# Fitting a nanobody to a staphylococcal DUF1798 protein

How does a binder cover a greasy patch while satisfying the polar groups around it? This site on a DUF1798 family protein from Staphylococcus is mostly helical, with hydrophobic side chains lying beside glutamines and charged residues. All structures and binding outcomes here come from computation, not measurement.

Target sequence: MYNDMIAVNQAIQQRFQLAKQGHTFNFETEIKPFVAKVDALVSSFKQQFHIVTSYPYFNSHKFNRFIQLIEEVSVECHYKNTSIKVFNDKIKVITHDLNYLKQMSEQKNV

Starting nanobody: EVQLVESGGGVVQPGRSLRLSCAASGFTLSDYNMHWVRQAPGKGLEWIGNIIGSIFTNYNPSLKSLVTISRDDSTNTLYLQMNSLRAEDTAIYYCARAELGSNEYDYWGKGTLVTVSS

Modelled complex:
């Protein structure tokens, strides 16, 4: 479950590194299929809404923002002109939330 | 014990295709960031591409039209399909494992030699 979202976060960051190195992604063969895969994994993750929003400090507003940030960066990571600071700030929030969610899921499973 | 065993190398003619295999044991491929890298004689390592977790693949831009990385979870085997092989593709090909969230390889295979020669 959380491994898939960690993989999404890493794949988004790898795409941004390639974009900043000058790689141009083809919309039909690279961007569209990538975003579709992210959307499918996010849709599966949304099935955890009730569990995740039961954790301390992770209410429905935070859950919705977490999803929104992932959806934004999944597109934005493909473009050299995306602001490095804005993108990295979003990734920091996503990464922090993922680390928290993974930690909380491991405590409940102990 | 974590093990990665590459196979499928050999001598092939230019213009032909070749599929390499990397049999993994001691871990589940889909839980990791799996890479193919190669080393031509007298050269440094060249990253070919990776497959992250379940389905995210990325390729070295110079190779992306010539290679495909795939995985068979039922046999825990990673594949590298190479097409339109050229003499400069002669190299030892390695599969390598990294943790999700990391770009540092923690386990490598012994490699399989591909020689492209007429």

Residues are numbered sequentially along each chain, not by an antibody scheme. At the start, the binder's CDR2 loop sets Phe56 against target Ala7, Val8, Ala11, Phe34, Lys37, Val38 and Leu41. CDR3 reaches target Asn3 and Gln10, and the framework meets target His23 and Glu30.

Each candidate makes swaps in the binder and is compared with the parent sequence, the best design so far.

## 1. Position 55

Q: What does isoleucine 55 to glutamine do in CDR2?

A: It scores below the parent sequence. Ile55 rests against target Lys37 and hydrogen-bonds to it through the backbone. The candidate cannot be placed reliably, so lost packing is only a possible cause.

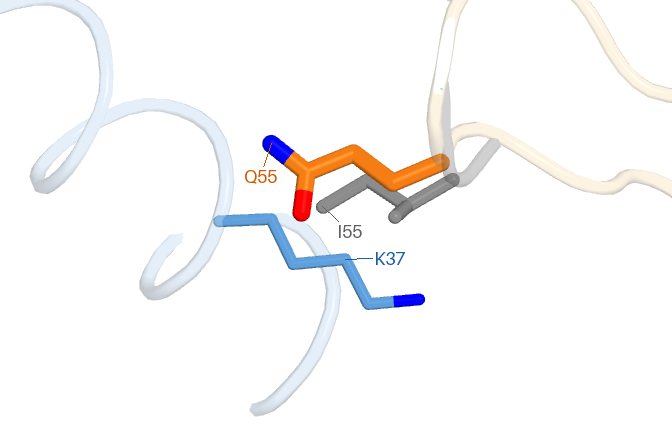
Isoleucine 55 to glutamine beside target Lys37, with the old side chain gray, the new one orange and the target blue. These views use one predicted model apiece and draw its polar contacts as dashes; the text goes by what most predictions agree on, which may be fewer bonds.

## 2. Positions 33, 54, 55 and 57

Q: What follows from asparagine 33 to isoleucine in CDR1, plus serine 54 to glutamine, isoleucine 55 to aspartate and threonine 57 to tryptophan in CDR2?

A: The set is predicted to weaken binding. It alters Ser54, which hydrogen-bonds to target Asp4, and Ile55, which contacts target Lys37. Aspartate might seem to suit that lysine, but no dependable structure supports the pairing.

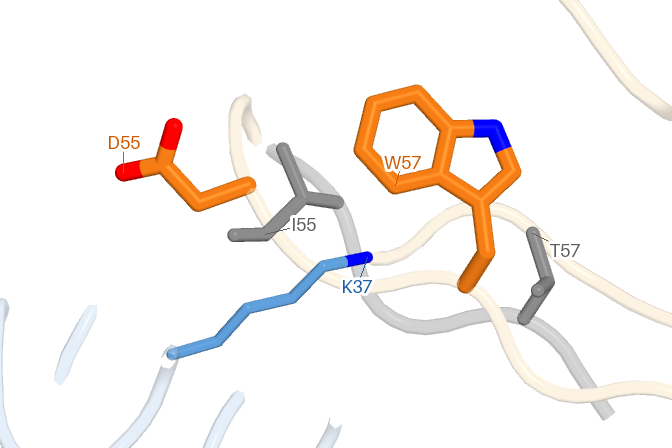
Isoleucine 55 to aspartate and threonine 57 to tryptophan, with target Lys37.

## 3. Positions 33, 54, 55 and 58

Q: How do asparagine 33 to serine, serine 54 to threonine, isoleucine 55 to glutamine and asparagine 58 to leucine fare?

A: They come out far ahead in the prediction and are carried forward. In CDR2, Asn58 hydrogen-bonds to target Gln14 and Arg15, whereas Leu58 packs against both and keeps contact with target Leu18. Thr54 loses the hydrogen bond to target Asp4, and Gln55 keeps the backbone bond to target Lys37.

Leucine may suit the carbon stems of its polar neighbours, but no swap can be credited separately. Gln55, unfavorable alone, is tolerated in this company.

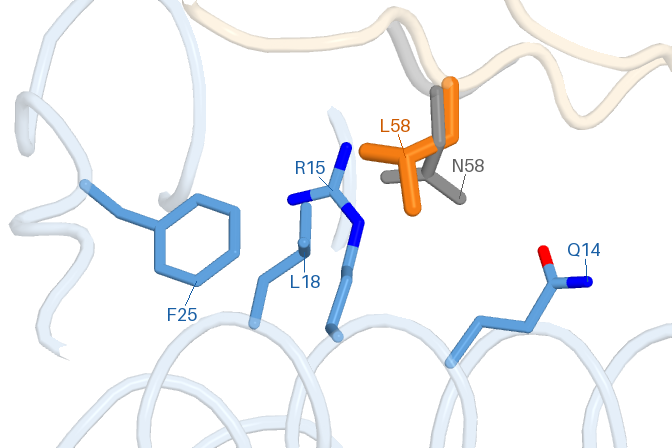
Asparagine 58 to leucine among target Gln14, Arg15, Leu18 and Phe25.

## 4. Positions 33, 53, 58 and 59

Q: What about serine 33 to asparagine, glycine 53 to threonine, leucine 58 to valine and tyrosine 59 to threonine?

A: This candidate scores far below the parent sequence, and its placement is uncertain. Gly53 grazes target Ala7, so a side chain there may crowd the helix or distort CDR2.

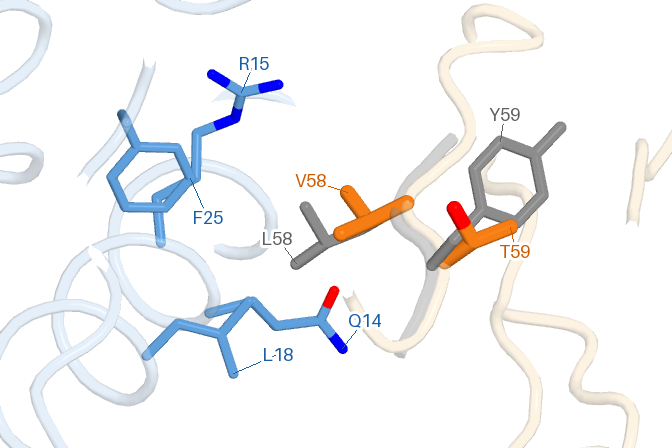
Leucine 58 to valine and tyrosine 59 to threonine, laid onto the parent's pose near target Gln14, Arg15 and Leu18.

## 5. Positions 33, 52, 56 and 100

Q: What happens with serine 33 to asparagine, isoleucine 52 to glutamate, phenylalanine 56 to isoleucine and, in CDR3, leucine 100 to serine?

A: Binding is predicted to weaken sharply. Ile52 covers target Ala7, Gln10, Ala11 and Gln14, and Phe56 spans the hydrophobic patch. Adding charge and removing the ring plausibly spoil this core, though the new contacts are unresolved.

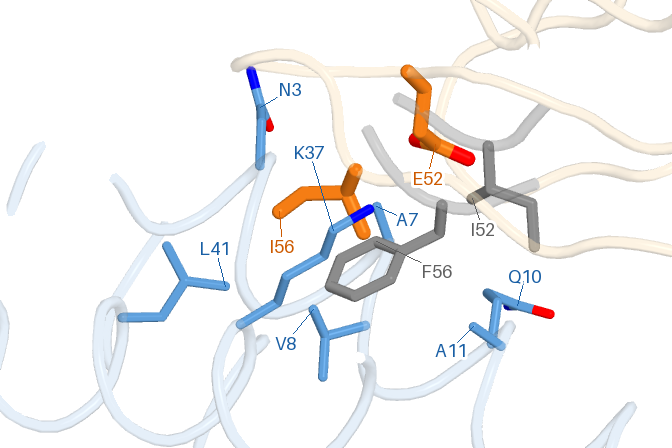
Phenylalanine 56 to isoleucine and isoleucine 52 to glutamate, with target Ala7, Val8, Ala11 and Leu41.

## 6. Positions 52, 53, 56 and 101

Q: Where do isoleucine 52 to leucine, glycine 53 to phenylalanine, phenylalanine 56 to tyrosine and glycine 101 to leucine lead?

A: The candidate falls far behind in the prediction, with no trustworthy complex. Tyrosine brings a hydroxyl to a largely nonpolar contact. Both glycines also gain bulk, including Gly101, whose backbone bonds to target Gln10. Any of these could contribute.

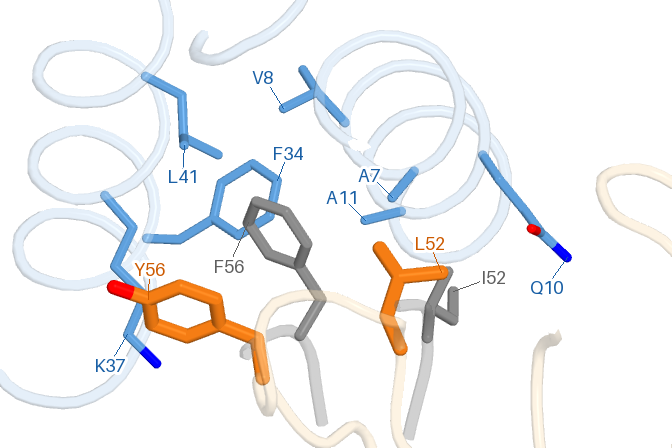
Phenylalanine 56 to tyrosine and isoleucine 52 to leucine, overlaid on the parent's pose by target Ala7, Ala11 and Phe34.

## 7. Positions 52, 55, 100 and 103

Q: What comes of isoleucine 52 to leucine, glutamine 55 to leucine, leucine 100 to tyrosine and asparagine 103 to phenylalanine?

A: Together they score far below the parent sequence. Before the swaps, Ile52 lies on the target helix, Gln55 bonds to target Lys37, Leu100 touches target Asn3 and Asn103 has no steady partner. Without a reliable new structure, contacts cannot explain the drop.

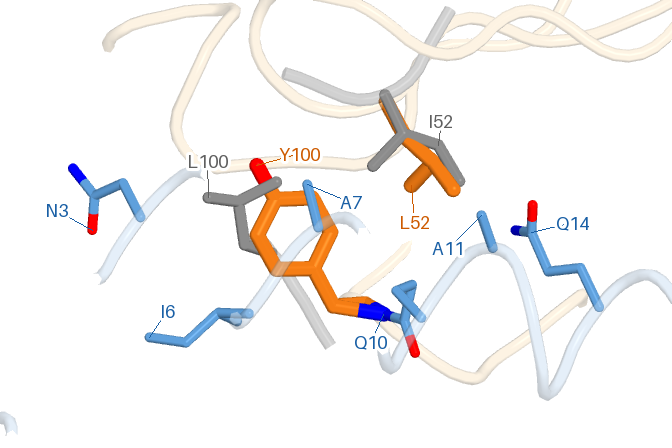
Isoleucine 52 to leucine and leucine 100 to tyrosine, with target Asn3, Ile6, Ala7 and Gln10.

## 8. Positions 52, 54, 100 and 101

Q: How does the binder take isoleucine 52 to histidine, threonine 54 to histidine, leucine 100 to isoleucine and glycine 101 to asparagine?

A: It comes out behind in the prediction. New hydrogen bonds include His52 to target Gln14 and His54 to target Asp4, while Ile100 shifts onto target Ile6 and Ala7. However, position 101 loses its backbone bond to target Gln10, and Phe56 loses target Val38. Added hydrogen bonds need not pay, perhaps because polar groups must first shed water.

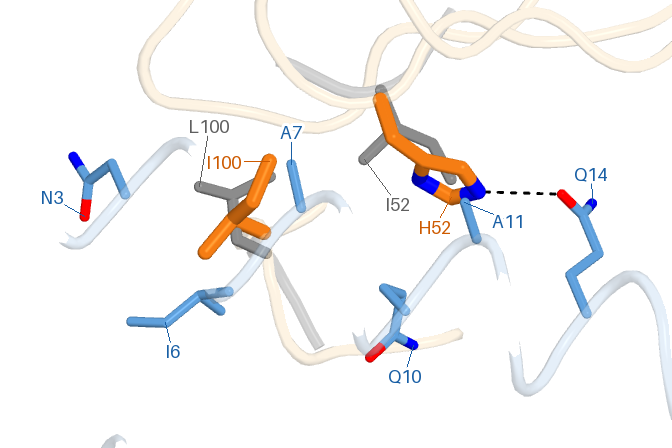
Isoleucine 52 to histidine and leucine 100 to isoleucine, with target Ile6, Ala7, Gln10 and Gln14.

## 9. Position 58

Q: What is the effect of leucine 58 to aspartate?

A: It is predicted to strengthen binding and joins the parent sequence. Asp58 gives up packing on target Gln14 but forms a salt bridge with target Arg15 and still touches target Leu18. Charge pairing probably serves that arginine better than nonpolar contact does. Elsewhere, Ser33 gains a hydrogen bond to target Gln10, and Phe56 regains target Lys37.

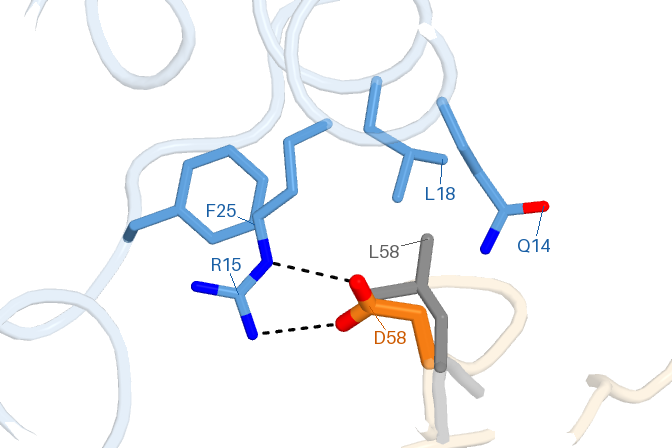
Leucine 58 to aspartate among target Gln14, Arg15, Leu18 and Phe25.

## 10. Positions 53, 55, 59 and 100

Q: What do glycine 53 to tyrosine, glutamine 55 to tryptophan, tyrosine 59 to valine and leucine 100 to isoleucine produce?

A: The result scores far below the parent sequence. Gly53 and Gln55 sit by target Ala7 and Lys37 respectively, where large rings may not fit. The binding geometry is too uncertain to confirm this.

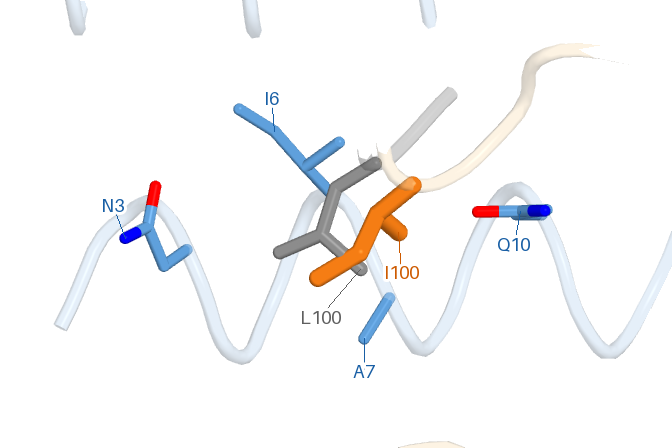
Leucine 100 to isoleucine, laid onto the parent's pose near target Asn3, Ile6, Ala7 and Gln10.

## 11. Position 100

Q: How does leucine 100 to tyrosine fare alone?

A: The prediction puts it behind the parent sequence. Tyr100 trades target Asn3 for target Ile6, Ala7 and Gln10. Binder Ile52 and Asp58 gain contact with target Gln14 as binder Trp47 loses it. Ser33 also loses its bond to target Gln10, and Phe56 leaves target Ala7. The ring may win its contacts by unsettling others.

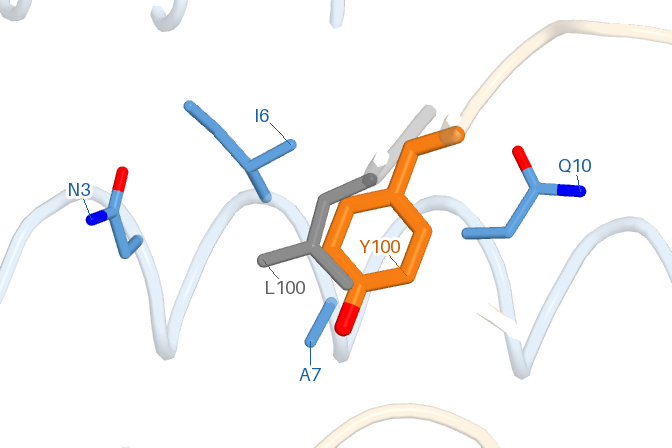
Leucine 100 to tyrosine beside target Asn3, Ile6, Ala7 and Gln10.

## 12. Positions 33, 57, 103 and 105

Q: What happens with serine 33 to asparagine, threonine 57 to isoleucine, asparagine 103 to tyrosine and tyrosine 105 to leucine?

A: This candidate scores above the parent sequence and replaces it. Unlike Asn103, Tyr103 in CDR3 lies against target Gln10 and Gln14 and hydrogen-bonds to the latter. Binder Ser102 gains a backbone bond to target Gln10 as position 33 loses its own hydrogen bond there.

Ile57 only brushes target Arg15, and Leu105 has no lasting contact. Tyr103 is thus a plausible contributor, but it is not tested alone.

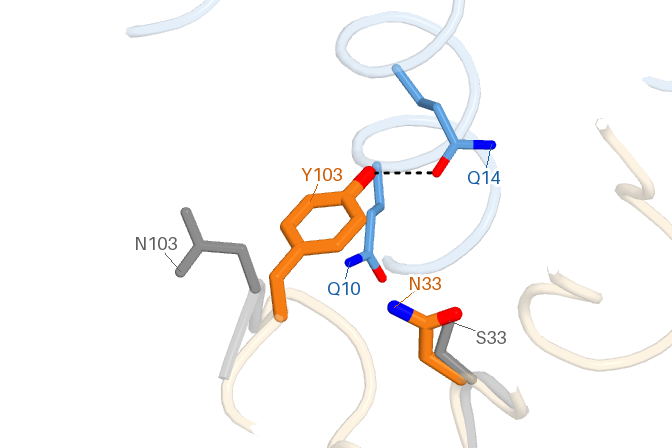
Asparagine 103 to tyrosine and serine 33 to asparagine, with target Gln10 and Gln14.

## 13. Positions 50, 58, 101 and 102

Q: What about asparagine 50 to histidine, aspartate 58 to tyrosine, glycine 101 to valine and serine 102 to threonine?

A: They are predicted to weaken binding greatly, and no clear arrangement emerges. The charge paired with target Arg15 disappears. The swaps may also disturb the hydrogen bond from Asn50 to target Gln14 and the CDR3 backbone bonds to target Gln10.

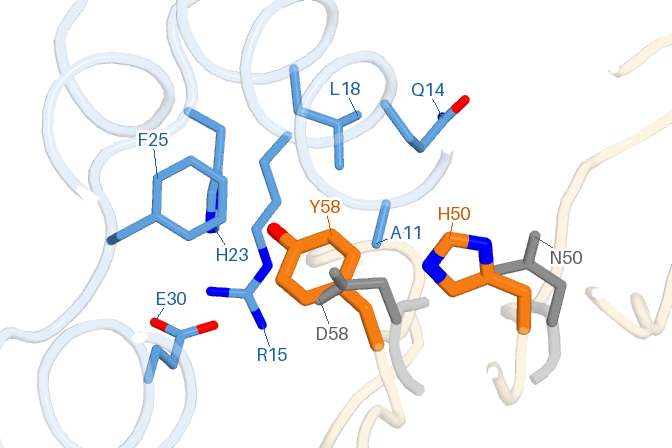
Aspartate 58 to tyrosine and asparagine 50 to histidine, with target Gln14, Arg15 and Leu18.

## 14. Positions 33, 52, 56 and 103

Q: What follows from asparagine 33 to threonine, isoleucine 52 to threonine, phenylalanine 56 to methionine and tyrosine 103 to alanine?

A: The set comes out far behind in the prediction. It removes the rings covering the target's hydrophobic patch and glutamines, and shortens Ile52. Lost packing is a reasonable inference, although the new interface cannot be modelled with confidence.

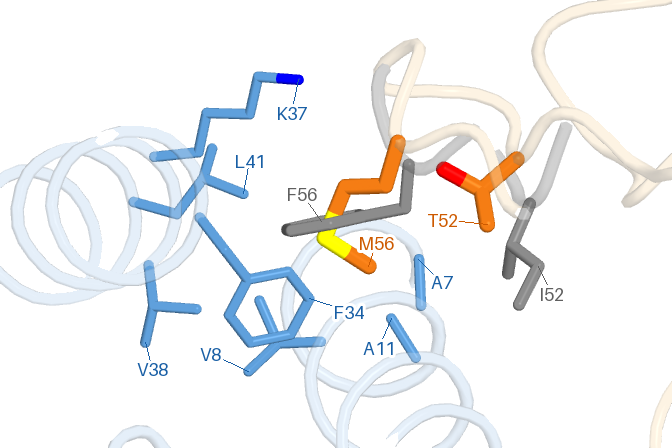
Phenylalanine 56 to methionine and isoleucine 52 to threonine, overlaid on the parent's pose by target Ala7, Phe34, Val38 and Leu41.

## 15. Positions 55, 57, 58 and 103

Q: How do glutamine 55 to leucine, isoleucine 57 to threonine, aspartate 58 to asparagine and tyrosine 103 to isoleucine perform?

A: They score far below the parent sequence. Asparagine cannot form a salt bridge with target Arg15, and isoleucine's side chain cannot hydrogen-bond to target Gln14. Both losses may matter, but the candidate's position remains unsettled.

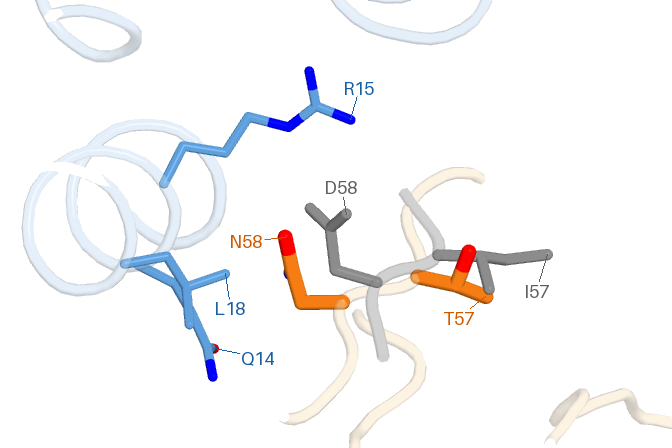
Aspartate 58 to asparagine and isoleucine 57 to threonine, with target Gln14, Arg15 and Leu18.

## 16. Positions 31, 56, 58 and 101

Q: What comes of aspartate 31 to glutamine in CDR1, with phenylalanine 56 to glutamate, aspartate 58 to serine and glycine 101 to valine?

A: Predicted binding weakens steeply, with no credible fit. Asp31 only skims target Asn3, so likelier causes include putting a charge on the hydrophobic patch and losing the salt bridge to target Arg15.

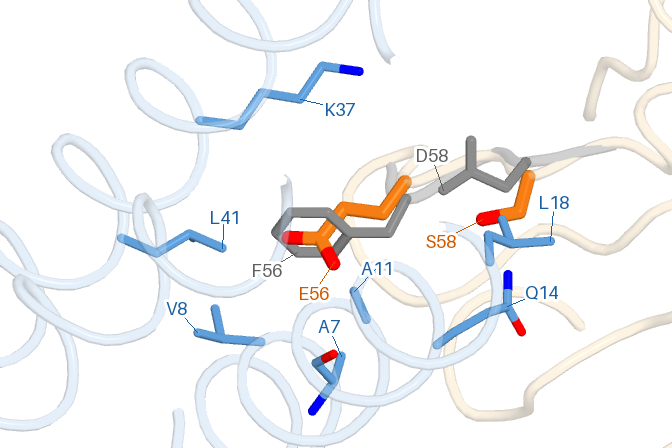
Phenylalanine 56 to glutamate and aspartate 58 to serine, laid onto the parent's pose near target Val8, Ala11, Leu18 and Lys37.

## What this target wants

Candidate 12 is the overall best and scores far above the start. It carries Thr54, Gln55, Ile57, Asp58, Tyr103 and Leu105, with position 33 back to asparagine.

Final sequence: EVQLVESGGGVVQPGRSLRLSCAASGFTLSDYNMHWVRQAPGKGLEWIGNIIGTQFIDYNPSLKSLVTISRDDSTNTLYLQMNSLRAEDTAIYYCARAELGSYELDYWGKGTLVTVSS

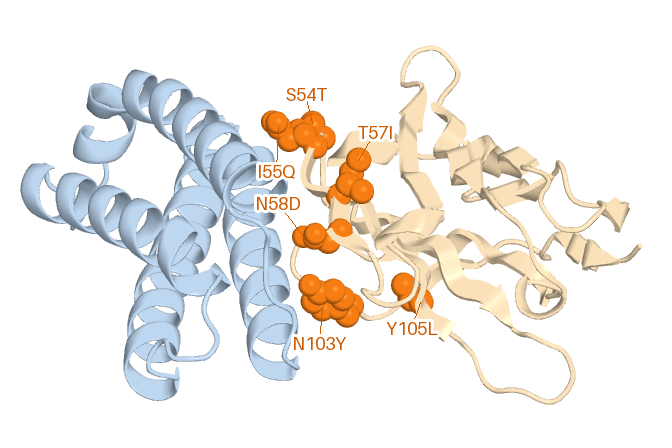
The final complex, with the target pale blue, the binder pale orange and side chains that differ from the start as orange spheres.

The predictions favor a nonpolar centre in CDR2, with Phe56 on the hydrophobic patch and Ile52 over target Ala7 and Ala11. Beside it they favor aspartate at binder position 58, facing target Arg15, the only gain traced to a single swap.

Around that centre, the favored design supplies polar partners. Asn50 and the aromatic Tyr103 hydrogen-bond to target Gln14, the Gly101 and Ser102 backbones to target Gln10, and the Gln55 backbone to target Lys37. In the framework, Pro61 rests on target Leu18 and His23, while Lys64 pairs with target Glu30.

The predictions disfavor tyrosine in place of binder Leu100. They also argue against replacing Ile52 or Phe56, or adding side chains at Gly53 or Gly101, though that evidence comes entirely from combined swaps.